Q: What is the target?

A: It is a DUF6438 domain-containing protein from Flavobacteriaceae, possibly just one domain of it. The site is mostly loops, including the chain's tail, alongside some helix and strand. All structures and binding effects here are computed, not measured.

Q: The target's sequence is: MPISPFKTISLERTMCYGDCPVYTVKINANGRVKLKQEGNIFEGWKHVVSWQIDRGKINKINEVIHKYGYFTLKENEGEVLYATDHPYCITKIELQDGTKRKIEHYLGDNMYPKRLTTIENWIDKLIETEIYLSQI

The starting nanobody is: QVQLVESGGGLVQPGGSLRLSCAASRSLSDFWSVGWYRQAPGKERESVASHFSSGRTKYADSVKGRFTISRDNAKNTVYLQMNSLKPEDTAVYYCTTWKFFSPSGSWGQGTQVTVSS

The two are predicted to dock like this:
């Protein structure tokens, strides 16, 4: 069954011990992206930027969400191995049909299948987050 | 997944210079950030310098104007040129790399820098 197109996507990457970027991006169905990035508590800065992605990228994001099954993926069964002090990637996706899902993905364990990481990374690649972070 | 090997540390007098090198086992273009951290005895690790994939650099306030980070992508090597060294710069210096999507960075074994008369 084809999945409804997304209405909104939120993706957040949280603090790690090191130089990893910390930010939130929000994507609307019309391709408007808003990025918010803050420095650590000692730097006291923040960066807010918005940009537009084209319809081809919007279509590819919808394809990735469907192909890798964002709304059907389940936690891996079995032993969960925790590493402390790792960041989260937190996604919230609302579809135009009203379907919603939020996933708080702790990156220090193997609780979720690797295809979740694939979705998370493709969203950032397709919206080109890295380019807009580099203005910092 | 990446191996980092630092070199160039040693004993130097105050006001002297050293150049640290960090050889990476794979292309530096794979990383969002490459850089240097240091840890002095009894202190926590602190960021010294970072070189981002955009070309932008960032320095700790204590080293601005004295230290310069650079990279040679053809040699997969990151450098830290340290000029006007002070006793306060004495530390173990670690090379680090960070992927944009990775939950953690990679760290070298460290190289000792000692600034003493």
């Amino acid at each position: 069954m084809p999945i409804s197109p997304f209405k909104t996507i939120s993706l957040e990457r949280t603090m790690c011990y090191g130089d990893c970027p910390v930010y939130t991006v929000k994507i609307n169905a019309n391709g408007r992206v808003k990025l918010k990035q803050e420095g650590n508590i000692f730097e006291g800065w923040k960066h807010v930027v918005s940009w537009q992605i084209d319809r081809g990228k919007i279509n590819k994001i919808n394809e990735v969400i469907h192909k890798y099954g964002y709304f059907t993926l389940k936690e891996n069964e079995g032993e969960v191995l925790y590493a402390t002090d790792h960041p989260y990637c937190i996604t919230k996706i609302e579809l135009q049909d009203g379907t919603k899902r939020k996933i708080e993905h702790y990156l220090g364990d193997n609780m979720y299948p690797k295809r979740l990481t694939t979705i998370e990374n493709w969203i950032d690649k397709l919206i080109e987050t890295e380019i807009y972070l580099s203005q910092i | 997944q990446v191996q980092l090997v630092e070199s160039g540390g040693g004993l130097v007098q105050p006001g002297g210079s050293l150049r640290l090198s960090c050889a990476a086992s794979r292309s530096l273009s794979d990383f969002w950030s490459v850089g240097w951290y240091r840890q002095a005895p009894g202190k926590e690790r602190e960021s010294v310098a970072s070189h981002f994939s955009s070309g932008r650099t960032k320095y700790a306030d204590s080293v601005k104007g004295r230290f310069t980070i650079s990279r040679d992508n053809a040699k997969n090597t990151v450098y830290l040129q340290m000029n006007s060294l002070k006793p306060e710069d004495t530390a173990v210096y670690y090379c680090t790399t960070w992927k944009f999507f990775s939950p953690s960075g990679s760290w070298g074994q460290g190289t000792q820098v000692t600034v003493s008369s």

How do they meet?

A: Numbering runs sequentially along each chain, not by an antibody scheme. The binder's CDR1, CDR2 and CDR3 all reach the target. Its Ser33 and Ser50 hydrogen-bond to target Asp19, while its Phe100 lies among target Pro21, Tyr23, Asp124, Thr129, Glu130 and Leu133.

Q: What happens in a trial of Trp32Tyr with Trp98Lys?

A: In CDR1, Trp32 hydrogen-bonds to target Asp19's backbone and touches Pro21, Glu130 and Leu133. In CDR3, Trp98 covers target Tyr17 to Asp19. Predicted binding is reduced, and the binder cannot be placed reliably. Shrinking one ring and swapping the other for a charge may remove too much nonpolar surface.

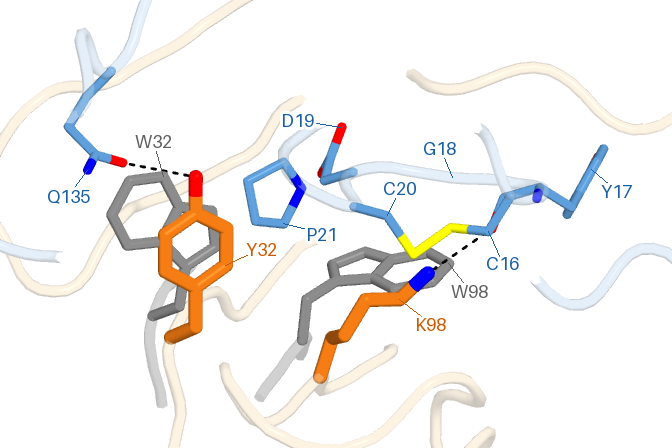
Trp32Tyr and Trp98Lys near target Tyr17 to Pro21, with old side chains gray, new ones orange and target residues blue. Each close-up shows one of several predicted models, with close polar atoms joined by dashes; the text counts only contacts that most of the models share.

Q: And Trp98Ser with Phe101Gly?

A: Trp98 covers that same loop, and CDR3's Phe101 touches target Asn121 and Lys125. The modelled interaction gets weaker, with no dependable arrangement. Losing both rings may leave CDR3 poorly supported, so the starting design remains the incumbent, the best so far.

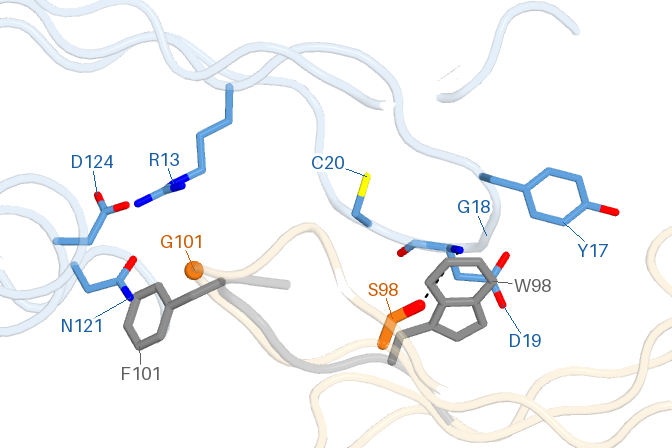
Trp98Ser and Phe101Gly with target Tyr17, Asp19 and Asn121.

Q: What about Trp32Tyr with Phe101Trp?

A: Trp32 spans target Asp19, Pro21, Glu130 and Leu133, while Phe101 meets Asn121 and Lys125. The pair is predicted to be harmless but no improvement, and is not kept. Tyr32 retains only target Pro21 and Trp101 only Asn121, so the lost contacts may be dispensable here.

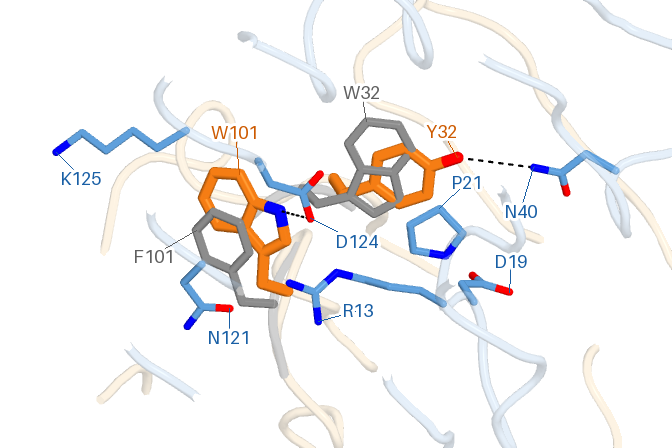
Trp32Tyr and Phe101Trp with target Pro21, Asn121 and Lys125.

Q: How do Trp98Phe and Pro103His fare?

A: Trp98 lies over target Tyr17 to Asp19, and CDR3's Pro103 against Pro87 and Leu107. Predicted binding is greatly improved, making this the incumbent. Phe98 meets target Cys20 and Pro21, while His103 hydrogen-bonds to Arg13 and touches Tyr23. The binder's framework Tyr37 gains a hydrogen bond to target Gly18's backbone, and its Ser53 one to Gln135. A smaller ring may let the target loop settle closer, though neither mutation is isolated.

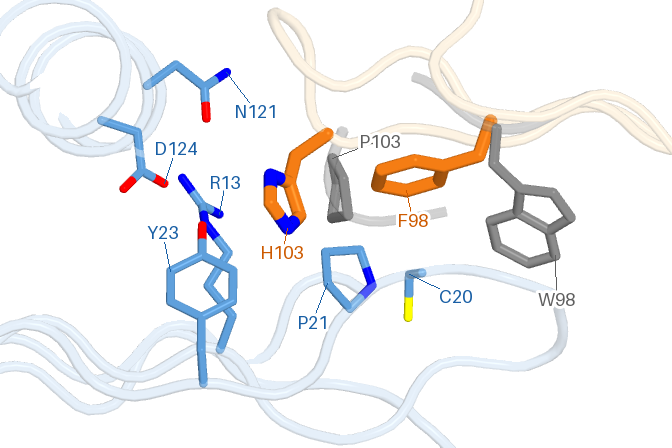
Pro103His and Trp98Phe with target Arg13, Cys20, Pro21 and Tyr23, the old binder overlaid on the new pose.

Q: What follows from Trp32Tyr, Ser33Lys, Phe98Arg and His103Pro?

A: Trp32 touches target Pro21, Glu130, Leu133 and Gln135, and Ser33 bonds to Asp19. Phe98 and His103 have the contacts just described. The predicted effect is strongly negative, and the placement is uncertain. Lysine and arginine might seem to suit acidic Asp19, but may be too long here. Blame cannot be assigned to any one mutation.

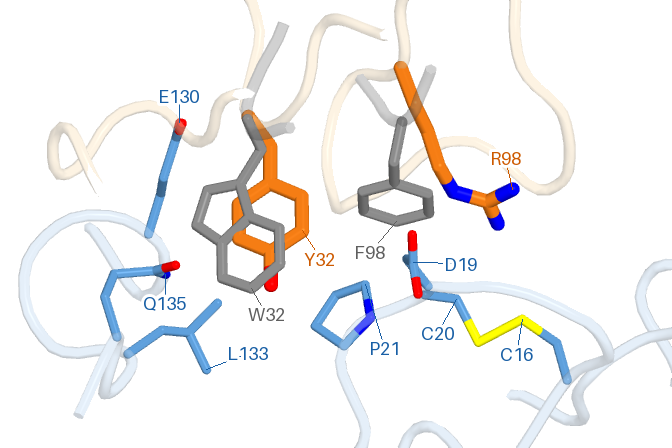
Trp32Tyr and Phe98Arg with target Asp19, Cys20 and Pro21.

Q: And Arg56Lys, Phe101Gly, Ser102Ala and Gly105Ala?

A: CDR2's Arg56 touches target Ile136. In CDR3, Phe101 meets target Lys125, Ser102 grazes Asn121, and Gly105 has no lasting partner. The set is predicted to be advantageous and becomes the incumbent. Gly101's backbone hydrogen-bonds to target Asn121, Ala105 brushes Tyr17 and Gly18, and Lys56 and Ala102 make no consistent contact. The binder's His103 shifts to target Leu107. CDR3 may fit better with less bulk, but the credit belongs to the group.

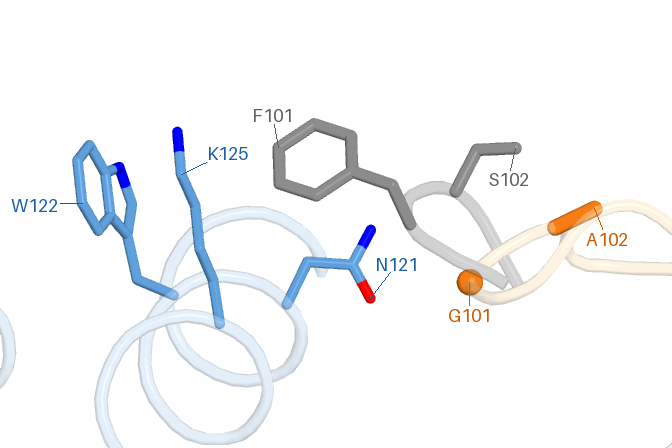
Phe101Gly and Ser102Ala with target Asn121, Trp122 and Lys125.

Q: What does Phe52Tyr do?

A: Phe52, in CDR2, rests against target Gln135. Predicted binding is essentially unchanged, and the incumbent stays. Tyr52 hydrogen-bonds to target Asp19, but the binder's Tyr37 loses its bond there and Ser33 switches to Asp19's backbone. The new bond probably just replaces existing ones.

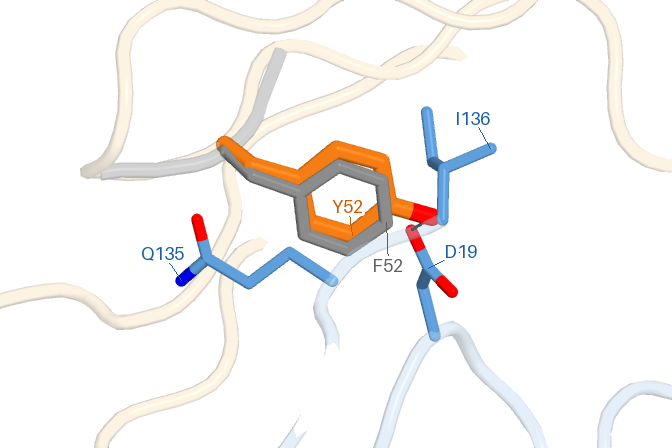
Phe52Tyr with target Asp19, Gln135 and Ile136.

Q: And Ser54Ile?

A: CDR2's Ser54 hydrogen-bonds to target Gln135 through both backbone and side chain. The modelled interaction gets much weaker. Ile54 still touches Gln135 but makes neither bond, and the binder's Tyr37 loses its bond to target Asp19. A branched, nonpolar side chain apparently cannot stand in for this small polar one.

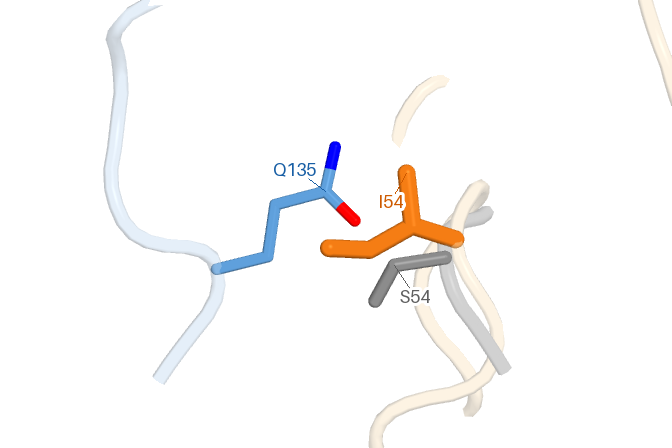
Ser54Ile with target Gln135.

Q: How about Trp32Tyr with Phe52Leu?

A: Trp32 now hydrogen-bonds to target Asp19 and Gln135 and touches Pro21, Glu130 and Leu133. Phe52 meets target Gln135. The pair is predicted to be harmful. Tyr32 keeps only target Pro21, while Leu52 stays on Gln135. Since Tyr32 was tolerated in an earlier pairing, the cost may come from leucine or from the changed surroundings.

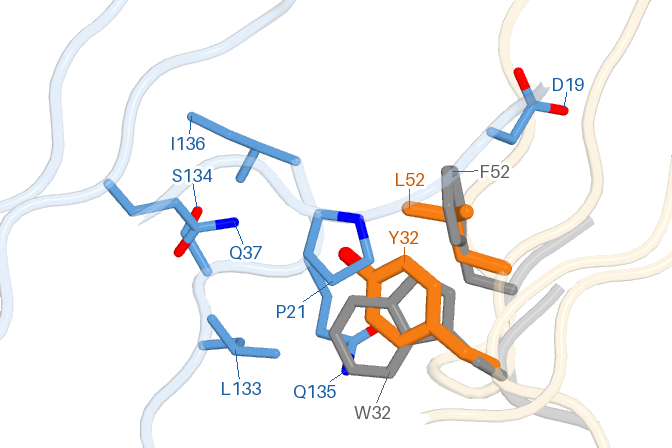
Trp32Tyr and Phe52Leu with target Asp19, Pro21 and Gln135.

Q: What about Ser33Lys with Phe100Val?

A: Ser33 bonds to target Asp19, and Phe100 occupies the patch between Pro21, Tyr23 and Leu133. Predicted binding is sharply reduced, and no trustworthy complex emerges. Valine may underfill the patch, lysine may crowd Asp19, or both.

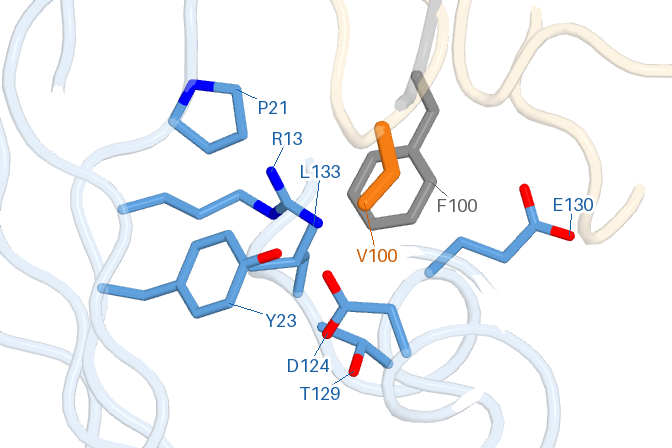
Phe100Val with target Pro21, Tyr23, Thr129 and Leu133.

Q: And Trp32Phe, Phe98Arg, Gly101Phe and His103Pro?

A: Trp32 bridges target Asp19 and Gln135, Phe98 covers Asp19 to Pro21, Gly101 bonds to Asn121, and His103 bonds to Leu107 and Thr117. The predicted effect is negative. The binder shifts, with Phe32 on target Asp19 to Pro21, Arg98 bonding to the Tyr17 and Asp19 backbones, Phe101 on Asn121, Asp124 and Lys125, and Pro103 on His86 and Leu107. These contacts apparently fail to offset the lost bonds from binder Ser33 and Tyr37.

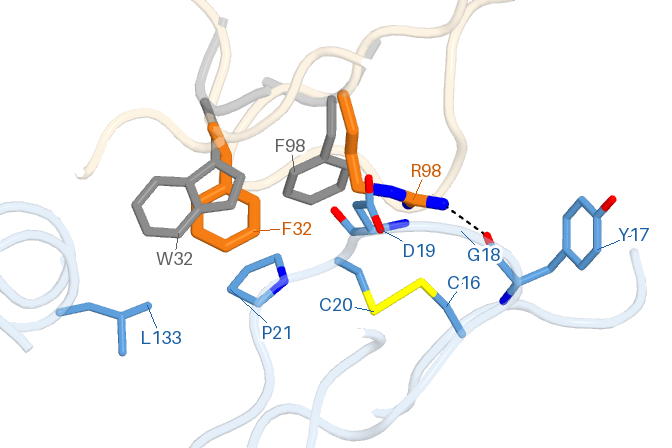
Trp32Phe and Phe98Arg with target Tyr17 to Pro21.

Q: What does His103Pro do alone?

A: His103 hydrogen-bonds to target Thr117 and the backbone of Leu107. Restoring proline is predicted to be helpful, and this becomes the incumbent. Pro103 simply rests against target Leu107, and binder Gly101 loses its bond to Asn121. The contacts do not explain the gain, though proline may steady CDR3. This hints that Phe98 drove the earlier gain made alongside His103.

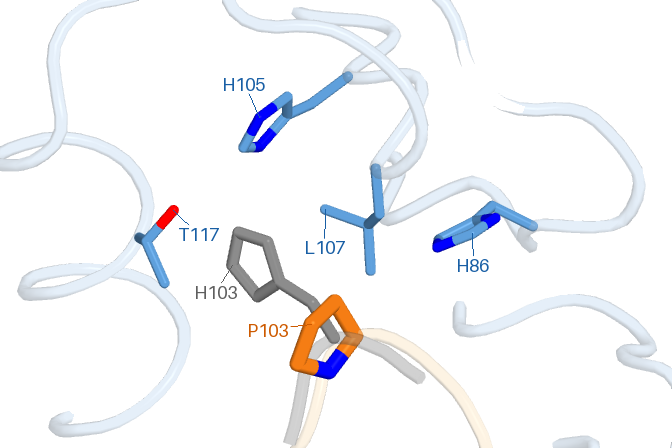
His103Pro with target His86, Leu107 and Thr117.

Q: How do Ser50Tyr and Ser54Val fare?

A: These CDR2 serines hydrogen-bond to target Asp19 and Gln135, respectively. The pair is predicted to be severely damaging. The binder moves, with Tyr50 still bonding to target Asp19 and reaching Ile41 and Phe42, while Val54 meets Ser134. Binder Tyr37 loses target Gly18. The added bulk may displace the binder, and position 54 again loses its polar bonds.

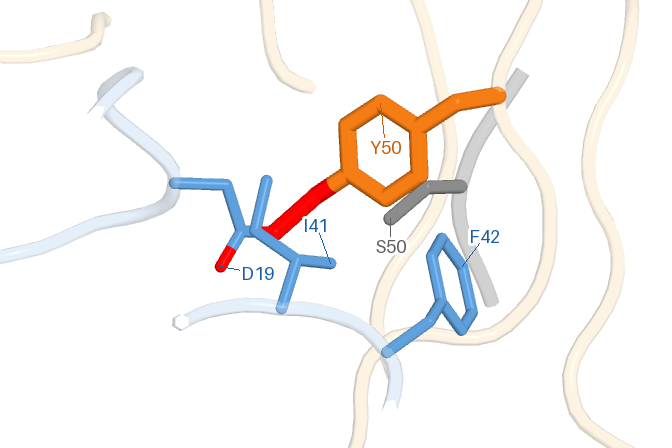
Ser50Tyr with target Asp19, Ile41 and Phe42.

Q: And Ser33Leu with Phe100Tyr?

A: Ser33 bonds to target Asp19, and Phe100 sits in its patch by Pro21 and Leu133. Predicted binding is greatly reduced, leaving the arrangement unresolved. Leucine's side chain cannot hydrogen-bond, and tyrosine's hydroxyl may not fit the patch. Either could be responsible.

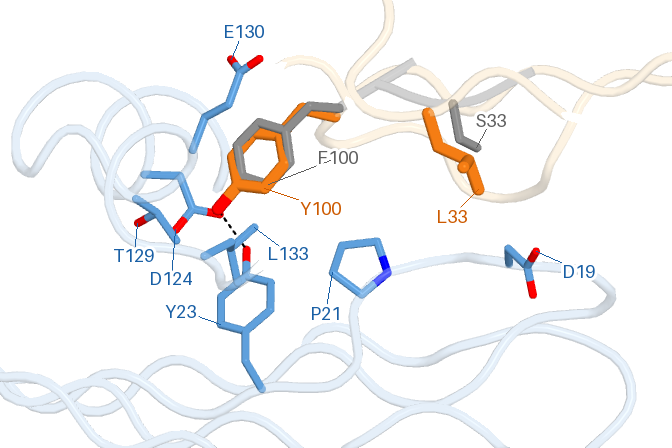
Phe100Tyr and Ser33Leu with target Asp19, Pro21, Tyr23 and Leu133.

Q: What about Phe52Leu with Lys58Trp?

A: Phe52 touches target Gln135 and Ile136, and CDR2's Lys58 forms a salt bridge with Glu43. The modelled interaction gets far weaker. Leu52 keeps the same partners, while Trp58 lies against target Ile136. The lost charge pair is a plausible cause, though leucine may contribute.

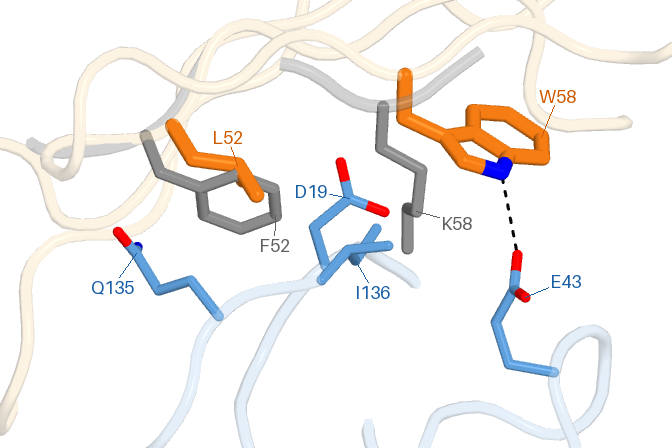
Phe52Leu and Lys58Trp with target Glu43, Gln135 and Ile136.

Q: And Trp32Lys, Lys58His, Phe98Val and Ala105Gln?

A: Trp32 touches target Pro21, Glu130 and Gln135, Lys58 pairs with Glu43, Phe98 meets Cys20 and Pro21, and Ala105 skims Tyr17 and Gly18. The predicted effect is heavily negative, with no reliable placement. Removing both rings beside target Pro21 along with the charged lysine probably strips away too much at once.

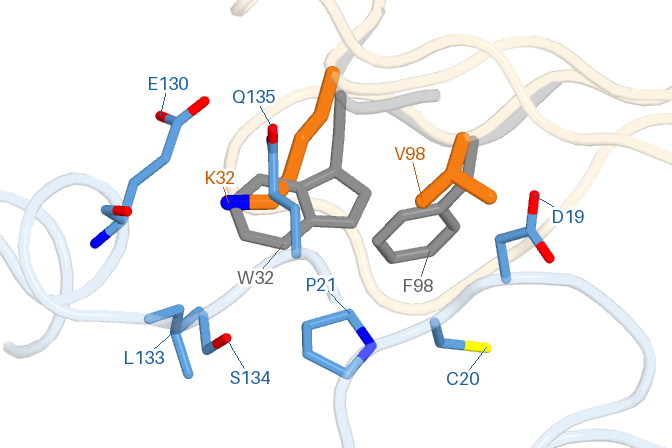
Trp32Lys and Phe98Val with target Cys20, Pro21 and Glu130, the variant overlaid on the earlier design's pose.

Q: What does Phe52Trp do?

A: Phe52 lies against target Gln135 and Ile136. The mutation is predicted to be harmful. Trp52 keeps both partners, but binder Ser33 sits less closely against target Asp19. The larger ring may disturb that fit, although the contacts offer little explanation.

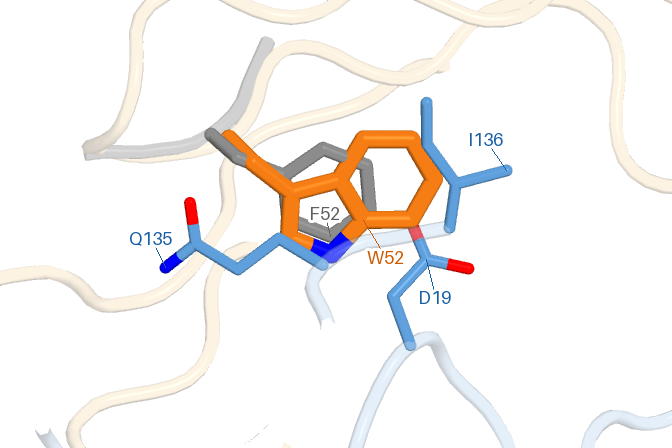
Phe52Trp with target Asp19, Gln135 and Ile136.

Q: Which design is best overall?

A: The incumbent left by the lone His103Pro trial is best. It differs from the start by Arg56Lys, Trp98Phe, Phe101Gly, Ser102Ala and Gly105Ala. Its predicted binding is greatly improved, and its interface is modelled with confidence.

Its sequence is: QVQLVESGGGLVQPGGSLRLSCAASRSLSDFWSVGWYRQAPGKERESVASHFSSGKTKYADSVKGRFTISRDNAKNTVYLQMNSLKPEDTAVYYCTTFKFGAPSASWGQGTQVTVSS

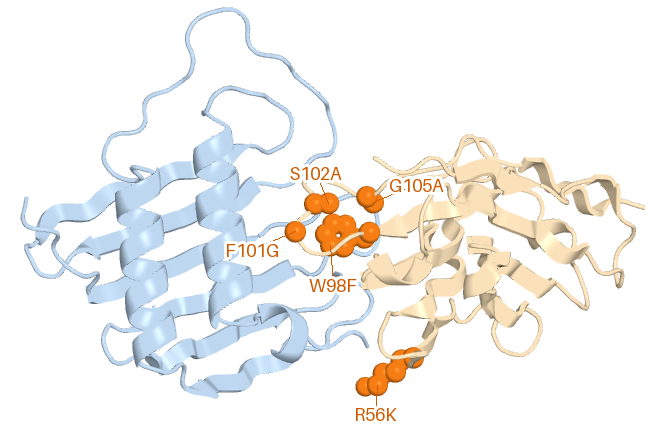
The whole final complex, with the target pale blue, the binder pale orange and side chains differing from the start as orange spheres.

Q: What does this target want from a binder?

A: The predictions favor aromatic rings around target Pro21, supplied by binder Trp32, Phe98 and Phe100, with Phe100 reaching Tyr23 and Leu133. They favor hydrogen-bond donors at target Asp19, from the small Ser33 and Ser50 and the framework's Tyr37. The target's tail suits binder Ser53 and Ser54 bonding to Gln135, with phenylalanine or tyrosine at 52. Binder Lys58 complements target Glu43, and the rest of CDR3 does well with compact residues, including Pro103 against target Leu107.

The predictions disfavor isoleucine at binder position 54 and tryptophan at 52. On less direct evidence from combined mutations, they also argue against enlarging Ser33 or Ser50, replacing Phe100 or Lys58, and putting a nonaromatic residue at 98. Extra hydrogen bonds alone do not ensure better predicted binding.